The target was a bacterial ParE-like toxin domain protein from a type II toxin-antitoxin system.

Target sequence: MSYKDSYHPRVKSDLKKIDIGAAREIHDIHVEIILKNPYVPEELYGDLKGVRSYHFKKNKVDYRIAYSINDNEKVIYFLMIGKRENFYEILRRRLT

Starting nanobody, numbered sequentially along the chain like the target: EVQLVESGGGLVQAGGSLRLSCVASGIPVGWFEFAWYRQPPGNERDWVATITSTSTKYADSVKGRFTVSRDNAKNTLYLQMNSLEPEDTATYYCWDDFGEIWGQGTLVTVSS

Structure prediction before any mutation:
């Protein structure tokens, strides 16, 4: 049974800050990888426990996709998408 | 850079069916919210239906008659309209939340 995607309200803004080609790749490739194998990316620790982070590179830019899994509803809730720099600090603020 | 193009409008008898298409370019269709609106002649643009990855919602006037769906491979959103009534006569527009853009519209005329 495949998962459905859903998005934190700020993820639209996250994606608008990213080059449109990279955003399309995220949708067509990386979101699909996550939906098919959501437990493969490692779970974070500490105050981010329950959140997983998927990593990829495009044009020498390191990206992060943070999400949580609602296994009861079969929904992946995407929390933040962005470049590596300060990603987890910003994510913590978004979640508090 | 982002463009939405509606098609499939036309003249149809009351009780009939039509399927409208909205093809997106420049962005994936319906990434966040994707919606159909309609503008009856001489009236304001009214909401018809919205689709997200987890839900669909419909205006009360079209529930049970209209179905919204998407085909990610074709980057296309559909509106299946059944049991059409003369009151469904309007120009139909698609709206994409991510691109914050409208299509140009496709005219649907339902005759009695």
């Amino acid at each position: 049974m495949s998962y459905k995607d859903s998005y934190h309200p700020r993820v639209k803004s996250d994606l608008k800050k990213i080059d449109i080609g990279a955003a399309r790749e995220i949708h067509d490739i990386h979101v699909e990888i996550i939906l098919k194998n959501p437990y493969v990316p490692e779970e974070l620790y500490g105050d981010l426990k329950g959140v997983r982070s998927y990593h990829f590179k495009k044009n020498k830019v390191d990206y992060r996709i943070a999400y949580s899994i609602n296994d009861n509803e079969k929904v992946i809730y995407f929390l933040m998408i962005g470049k590596r720099e300060n990603f987890y600090e910003i994510l913590r603020r978004r979640l508090t | 850079e982002v463009q939405l193009v509606e098609s499939g409008g036309g003249l149809v008898q009351a009780g009939g069916s039509l399927r409208l298409s909205c093809v997106a370019s420049g962005i994936p269709v319906g990434w966040f919210e994707f919606a159909w609106y309609r503008q009856p002649p001489g009236n304001e643009r009214d909401w018809v239906a919205t689709i997200t990855s987890t839900s669909t919602k419909y205006a009360d006037s079209v529930k049970g008659r209209f179905t919204v769906s998407r085909d990610n491979a074709k980057n296309t959103l559909y509106l299946q309209m059944n049991s059409l009534e003369p009151e469904d006569t309007a120009t139909y527009y698609c709206w994409d939340d991510f691109g914050e853009i409208w299509g140009q519209g496709t005219l649907v005329t339902v005759s009695s």

All structures and effects on binding described here were computed, and none was measured.

The first candidate combined I27V and F32Y in CDR1 with T54L in CDR2, and it scored below the starting design, which remained the reference. Originally, the nanobody's I27 rested on target I20, its F32 on target Y7, V11, K12 and L15, and its T54 on target V75. The mutant could not be placed reliably, so the loss could not be traced to any one site.

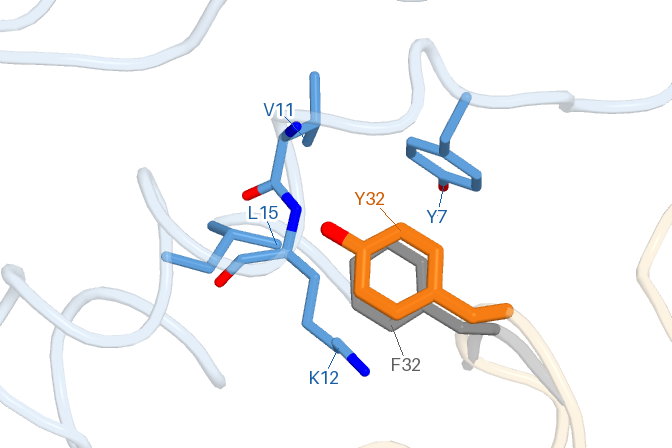
F32Y on the earlier design's pose near target Y7, V11, K12 and L15, with the old side chain gray, the new one orange and target residues blue. In every panel, a dashed line is a polar contact in that particular model; a bond that most other predictions lack is treated as absent in the text.

I27W, F32I and S53E together were predicted to destabilize the complex. No dependable pose emerged. In the reference, the nanobody's S53 hydrogen-bonded to target D5, so a glutamate there may have brought like charges together, although the larger residue at 27 or the branched one at 32 could also have been responsible.

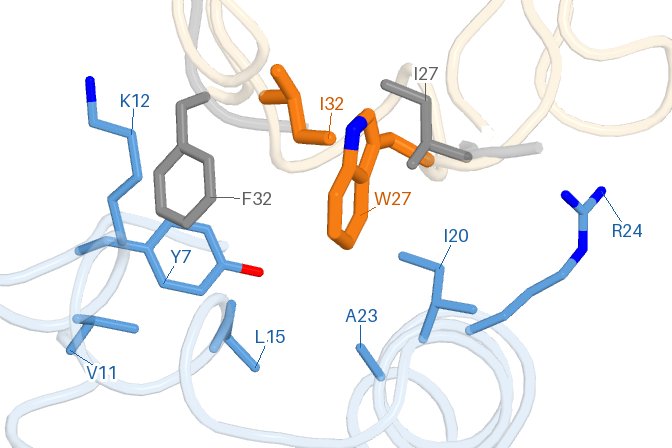
I27W and F32I on the earlier design's pose, with target Y7, K12, L15 and I20.

With I27M and P28V in CDR1, predicted binding was improved, and this candidate became the reference. M27 only grazed target I20 and R24, whereas V28 kept the proline's contact with target H27 and extended it to R24. Elsewhere, the nanobody's T54 gained contact with target K4 and its D97 a backbone hydrogen bond to target K12, while its F32 left target V11. Replacing proline may have let the loop settle differently against the helix, but neither mutation was tested alone here.

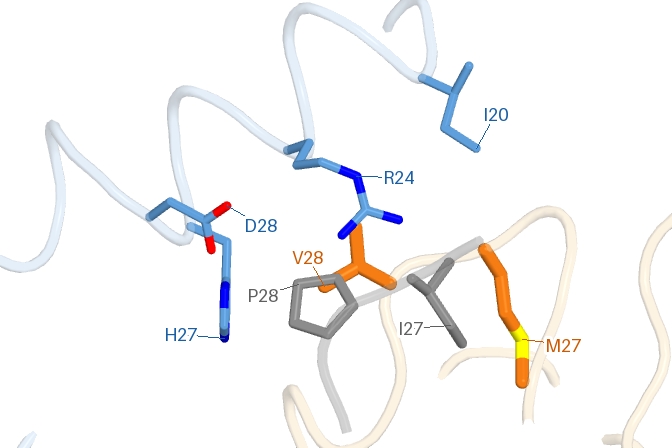
P28V and I27M with target I20, R24, H27 and D28.

F32L alone scored far below the new reference. The phenylalanine had lain against target Y7, L15 and K12, and the leucine version gave no trustworthy pose. Since leucine preserves hydrophobic character, the contacts offered no clear explanation for so large a drop in this background.

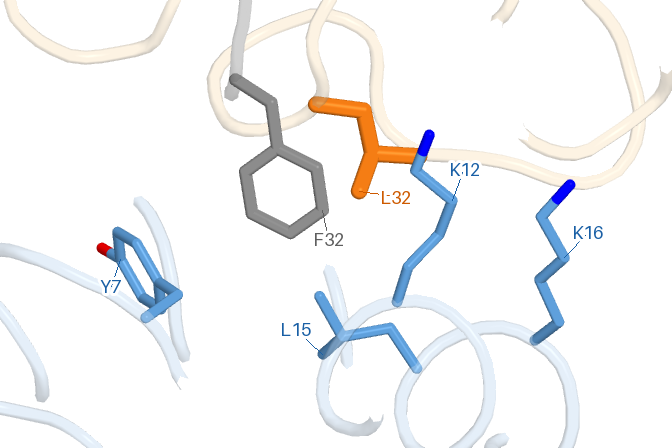
F32L with target Y7, K12, L15 and K16.

Predicted binding was sharply reduced by F32Y, and this mutation too was set aside. Its binding mode was uncertain. Tyrosine adds only a hydroxyl to the ring, and that polar group may have lacked room or a partner among target Y7, L15 and the aliphatic stem of K12.

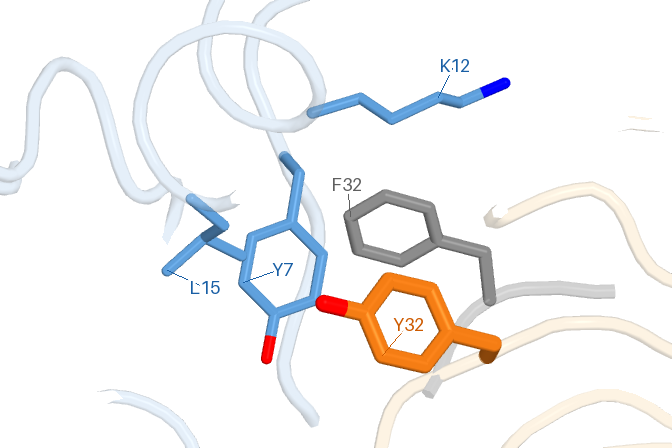
F32Y on the earlier design's pose, with target Y7, K12 and L15.

S53K in CDR2 left predicted binding essentially unchanged, so the reference stayed. The serine's hydrogen bond to target D5 gave way to salt bridges with target D5 and E32. The nanobody's V28 also reached target A23, but its T54 lost target K4. Lysine matched the acidic surroundings, yet exposed salt bridges often gain little over contact with water, which may explain the even trade.

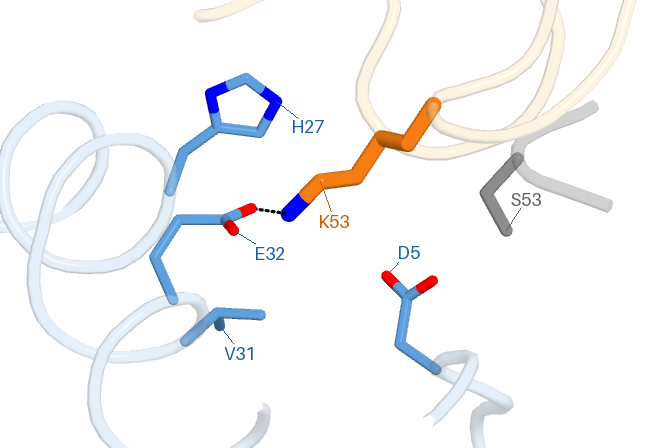
S53K with target D5, H27, V31 and E32.

The combination of W31F, S53K and F98L was predicted to stabilize the complex, and all three were carried forward. In CDR1, F31 gave up the tryptophan's hydrogen bond to target Y7 and its contact with A23, but still packed against target Y7, L15, I26 and H27. K53 now lay along target H27, V31 and E32, hydrogen-bonding to H27 and forming a salt bridge with E32. In CDR3, L98 retained target K12 and L15 but let go of K16.

The nanobody's framework residue N72 also gained hydrogen bonds to target R24 and D28. Because S53K alone had been neutral, the gain seemed to require at least one of the two smaller hydrophobic residues, perhaps through a closer fit to the helices.

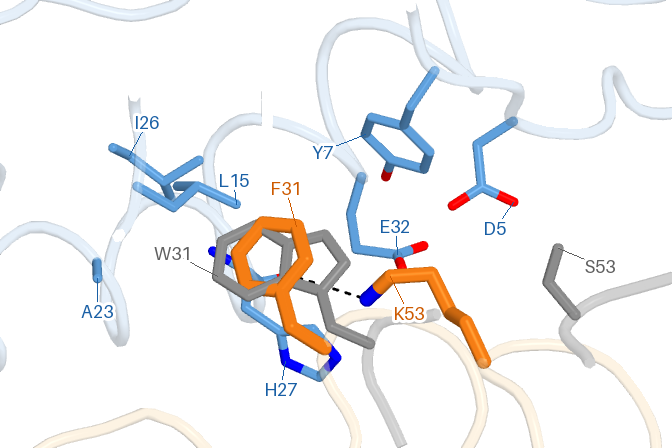
W31F and S53K with target D5, Y7, L15, I26, H27 and E32.

A candidate carrying F31M and L98T scored far below this reference and had no well-defined pose. Methionine replaced a rigid ring with a flexible chain, while threonine offered less nonpolar surface than leucine. Both original residues had touched target L15, so poorer coverage of that hydrophobic side chain was a plausible cause.

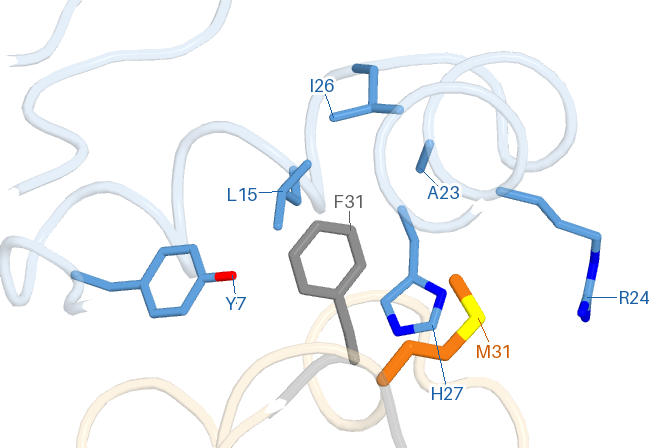
F31M with target Y7, L15, I26 and H27.

F31N with E100Q was predicted to destabilize the complex severely. Asparagine put a small polar group where F31 had met a largely hydrophobic patch, and glutamine removed the charge that paired the nanobody's E100, in CDR3, with target K12 and K16. Either could have mattered, and no credible pose was available to distinguish them.

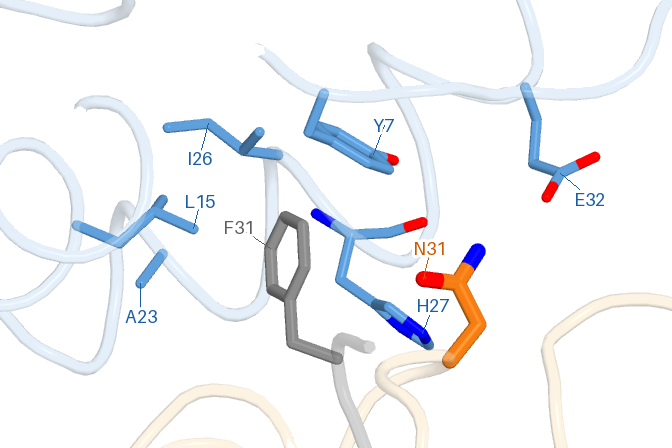
F31N on the earlier design's pose, with target Y7, L15, I26 and H27.

M27I, which restored the starting residue, scored about level with the reference and was not adopted. Both side chains merely brushed target I20, although the nanobody's L98 picked up a contact with target K16. Position 27 appeared peripheral, which suggested in hindsight that P28V had contributed more to the earlier CDR1 gain.

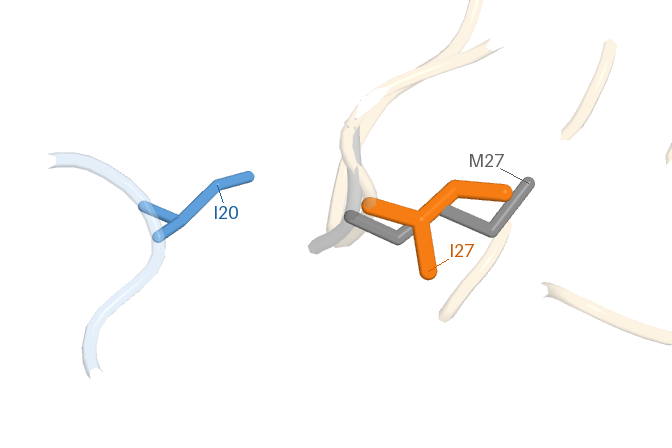
M27I with target I20.

When K53R was paired with L98D, predicted binding was reduced. The nanobody shifted, with R53 leaving target H27, V31 and E32 to contact target Y7 and form a salt bridge with D5. D98 paired with target K12 but lost the leucine's contact with L15. The nanobody's E33 also reached target K12, while its F32 slid from target Y7 and L15 to K16. The new charge pairs apparently did not make up for the lost hydrophobic packing.

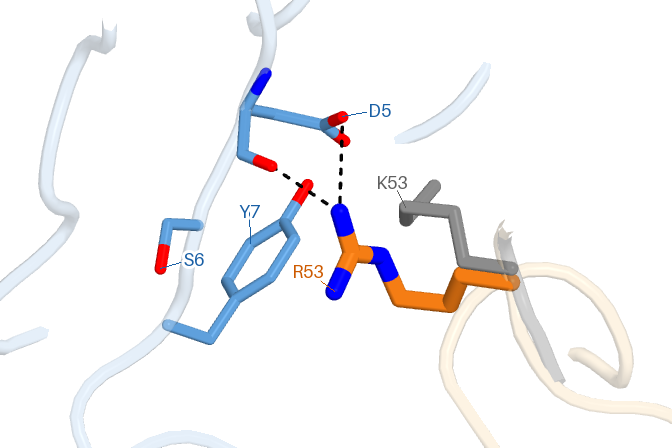
K53R with target D5, S6 and Y7, with the old binder laid onto the new pose.

F32V, K53R and L98D together scored far below the reference. Compared with the preceding candidate, only the valine was new, and the pose was now unresolved. This short, branched side chain may have been unable to span target Y7, K12 and L15 at an interface already short of nonpolar contact.

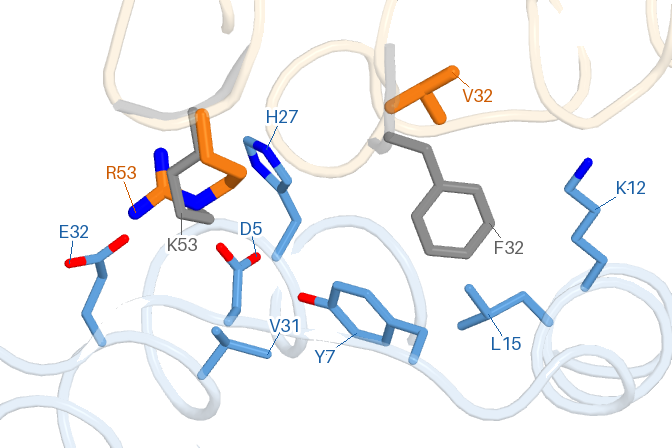
K53R and F32V on the earlier design's pose, with target D5, Y7, K12, L15 and E32.

For F31Y with L98P, predicted binding was greatly reduced, and the model found no convincing arrangement. Tyrosine would have brought a hydroxyl toward the patch around target L15 and I26, while proline would have constrained the CDR3 backbone and shortened the reach toward target K12 and L15. Their separate effects remained unknown.

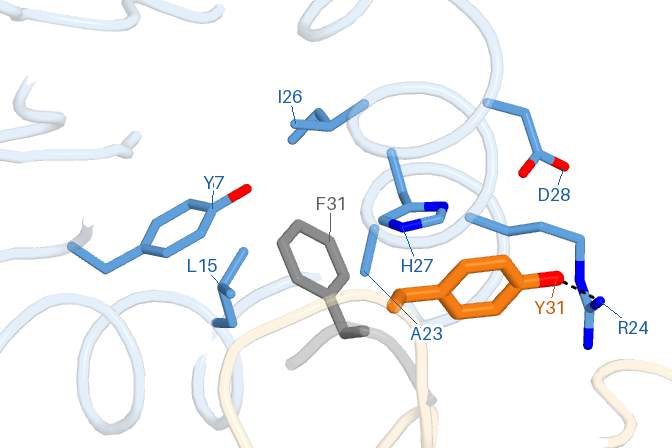
F31Y with target Y7, L15, I26 and H27.

The triple mutation F31L, F32Y and L98E was predicted to destabilize the complex strongly. It altered each of the nanobody's hydrophobic contacts with target L15 at once, and the resulting placement was unreliable. F32Y had already fared poorly alone, so this candidate said little about leucine at 31 or glutamate at 98.

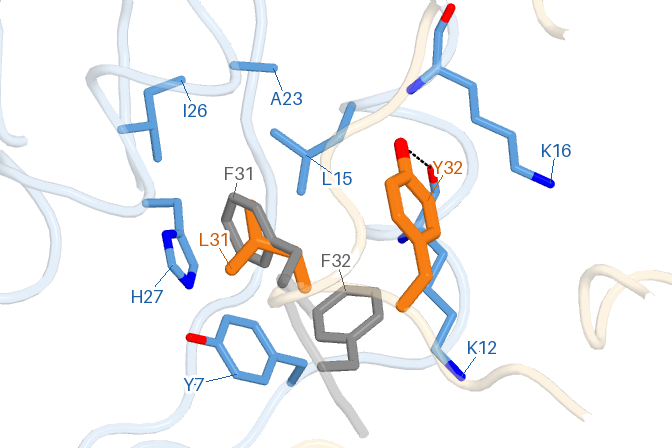
F32Y and F31L with target Y7, K12, L15, I26 and H27.

G30Y, F32D and L98I gave a candidate that scored far below the reference. The nanobody's G30 had only skimmed target H27, and tyrosine added bulk while restricting the loop. Aspartate at 32 placed a charge beside target Y7 and L15, a likely liability despite the nearby K12. Without a secure pose, the milder change to isoleucine could not be judged.

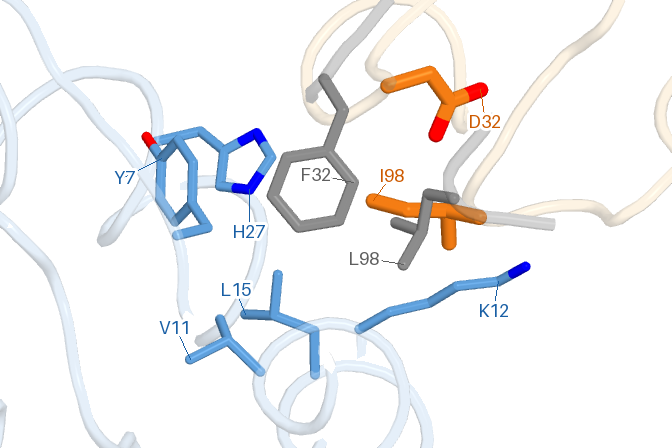
L98I and F32D with target Y7, V11, K12 and L15.

F32L, made this time in the reference containing F31, K53 and L98, was predicted to stabilize the complex substantially and was carried forward. Leucine packed against target Y7, K12 and L15, just as phenylalanine had. The nanobody's T54 gained hydrogen bonds to target D5, including its backbone, while its N72 lost the one to target R24.

The same mutation had scored far below its reference when the nanobody carried W31, S53 and F98. The contacts did not fully explain the reversal, but those intervening changes may have seated the loops so that leucine fitted better than a ring. A mutation rejected in one background can be worth retesting once its neighbors change.

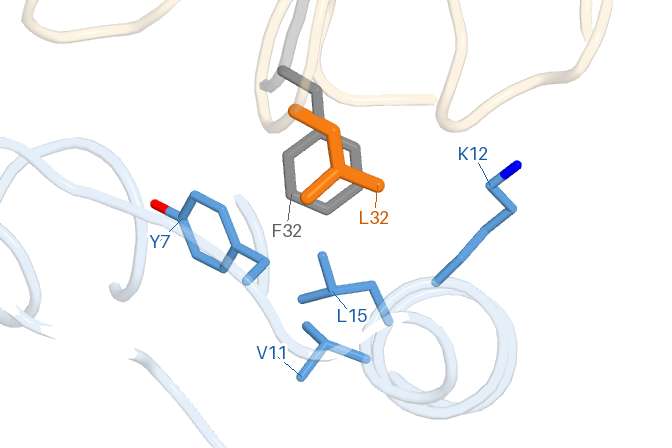
F32L with target Y7, V11, K12 and L15.

Predicted binding was heavily reduced by G30K, K53L and L98E, so the reference was kept. Leucine at 53 could neither pair with target E32 nor hydrogen-bond through its side chain to target H27. Glutamate at 98 put a charge next to target L15, and lysine at 30 took away the glycine's flexibility. The pose was too uncertain to apportion the loss.

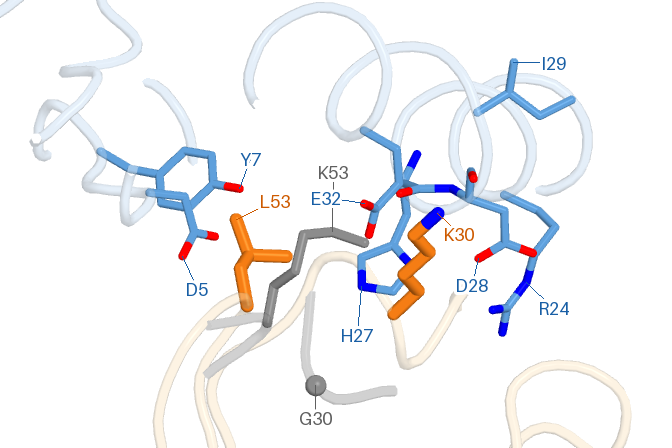
K53L and G30K on the earlier design's pose, with target R24, H27, D28 and E32.

V29L with K53S scored far below the reference, with no reliable pose. The nanobody's V29 had made only glancing contact with target R24, so leucine may have disturbed the shape of CDR1. Serine had been tolerated at 53 earlier, but it was probably too short to replace the contacts that lysine had since made with target H27, V31 and E32.

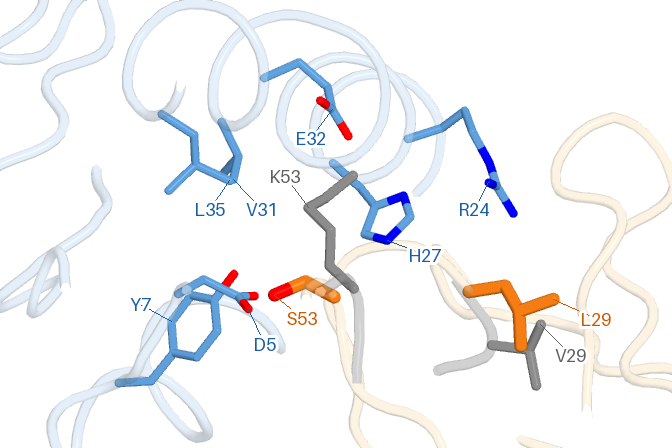
K53S and V29L on the earlier design's pose, with target R24, H27, V31 and E32.

The best design overall carried I27M, P28V, W31F, F32L, S53K and F98L. It scored far above the starting nanobody, and its interface was predicted with confidence.

Final sequence: EVQLVESGGGLVQAGGSLRLSCVASGMVVGFLEFAWYRQPPGNERDWVATITKTSTKYADSVKGRFTVSRDNAKNTLYLQMNSLEPEDTATYYCWDDLGEIWGQGTLVTVSS

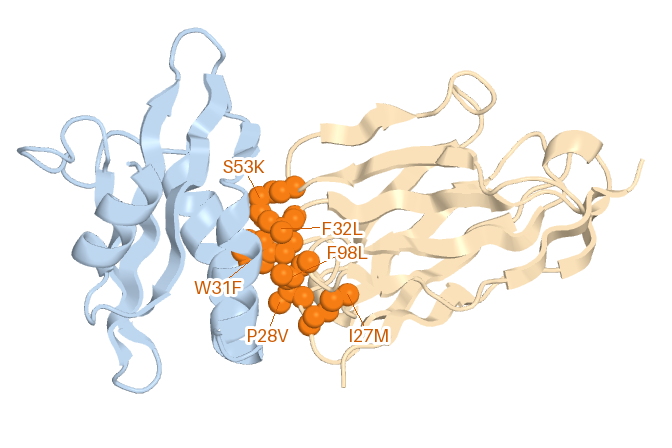
The final complex, with the target pale blue, the nanobody pale orange and side chains that differ from the start shown as orange spheres.

Taken together, the predictions favored a hydrophobic center built from the nanobody's F31, L32 and L98, all meeting target L15. F31 also covered target Y7, I26 and H27, L32 reached Y7 and K12, and L98 lay against K12. Their sizes appeared to need matching as a set, since leucine at 32 was favored only in the later background. Beside them, the nanobody's V28 supplied a compact nonpolar contact with target A23, R24 and H27, while position 27 accepted either methionine or isoleucine.

Around this center, the predictions favored complementary polar groups. The nanobody's acidic D97 and E100 paired with target K12, and E100 also with K16. Its K53 ran along target H27 and V31 to the acidic E32, and its T54 hydrogen-bonded to target D5. Framework R70, N72 and N75 added hydrogen bonds to target H27, D28 and R24, respectively, though they were never varied.

The clearest change to avoid was tyrosine at nanobody position 32. Candidates with polar or charged residues at 31, 32 or 98, larger residues at 29 or 30, or a replacement for K53 also scored below their references, although those mutations always came in combination. Overall, the predictions favored keeping target L15 covered by nonpolar side chains and placing charges at the rim.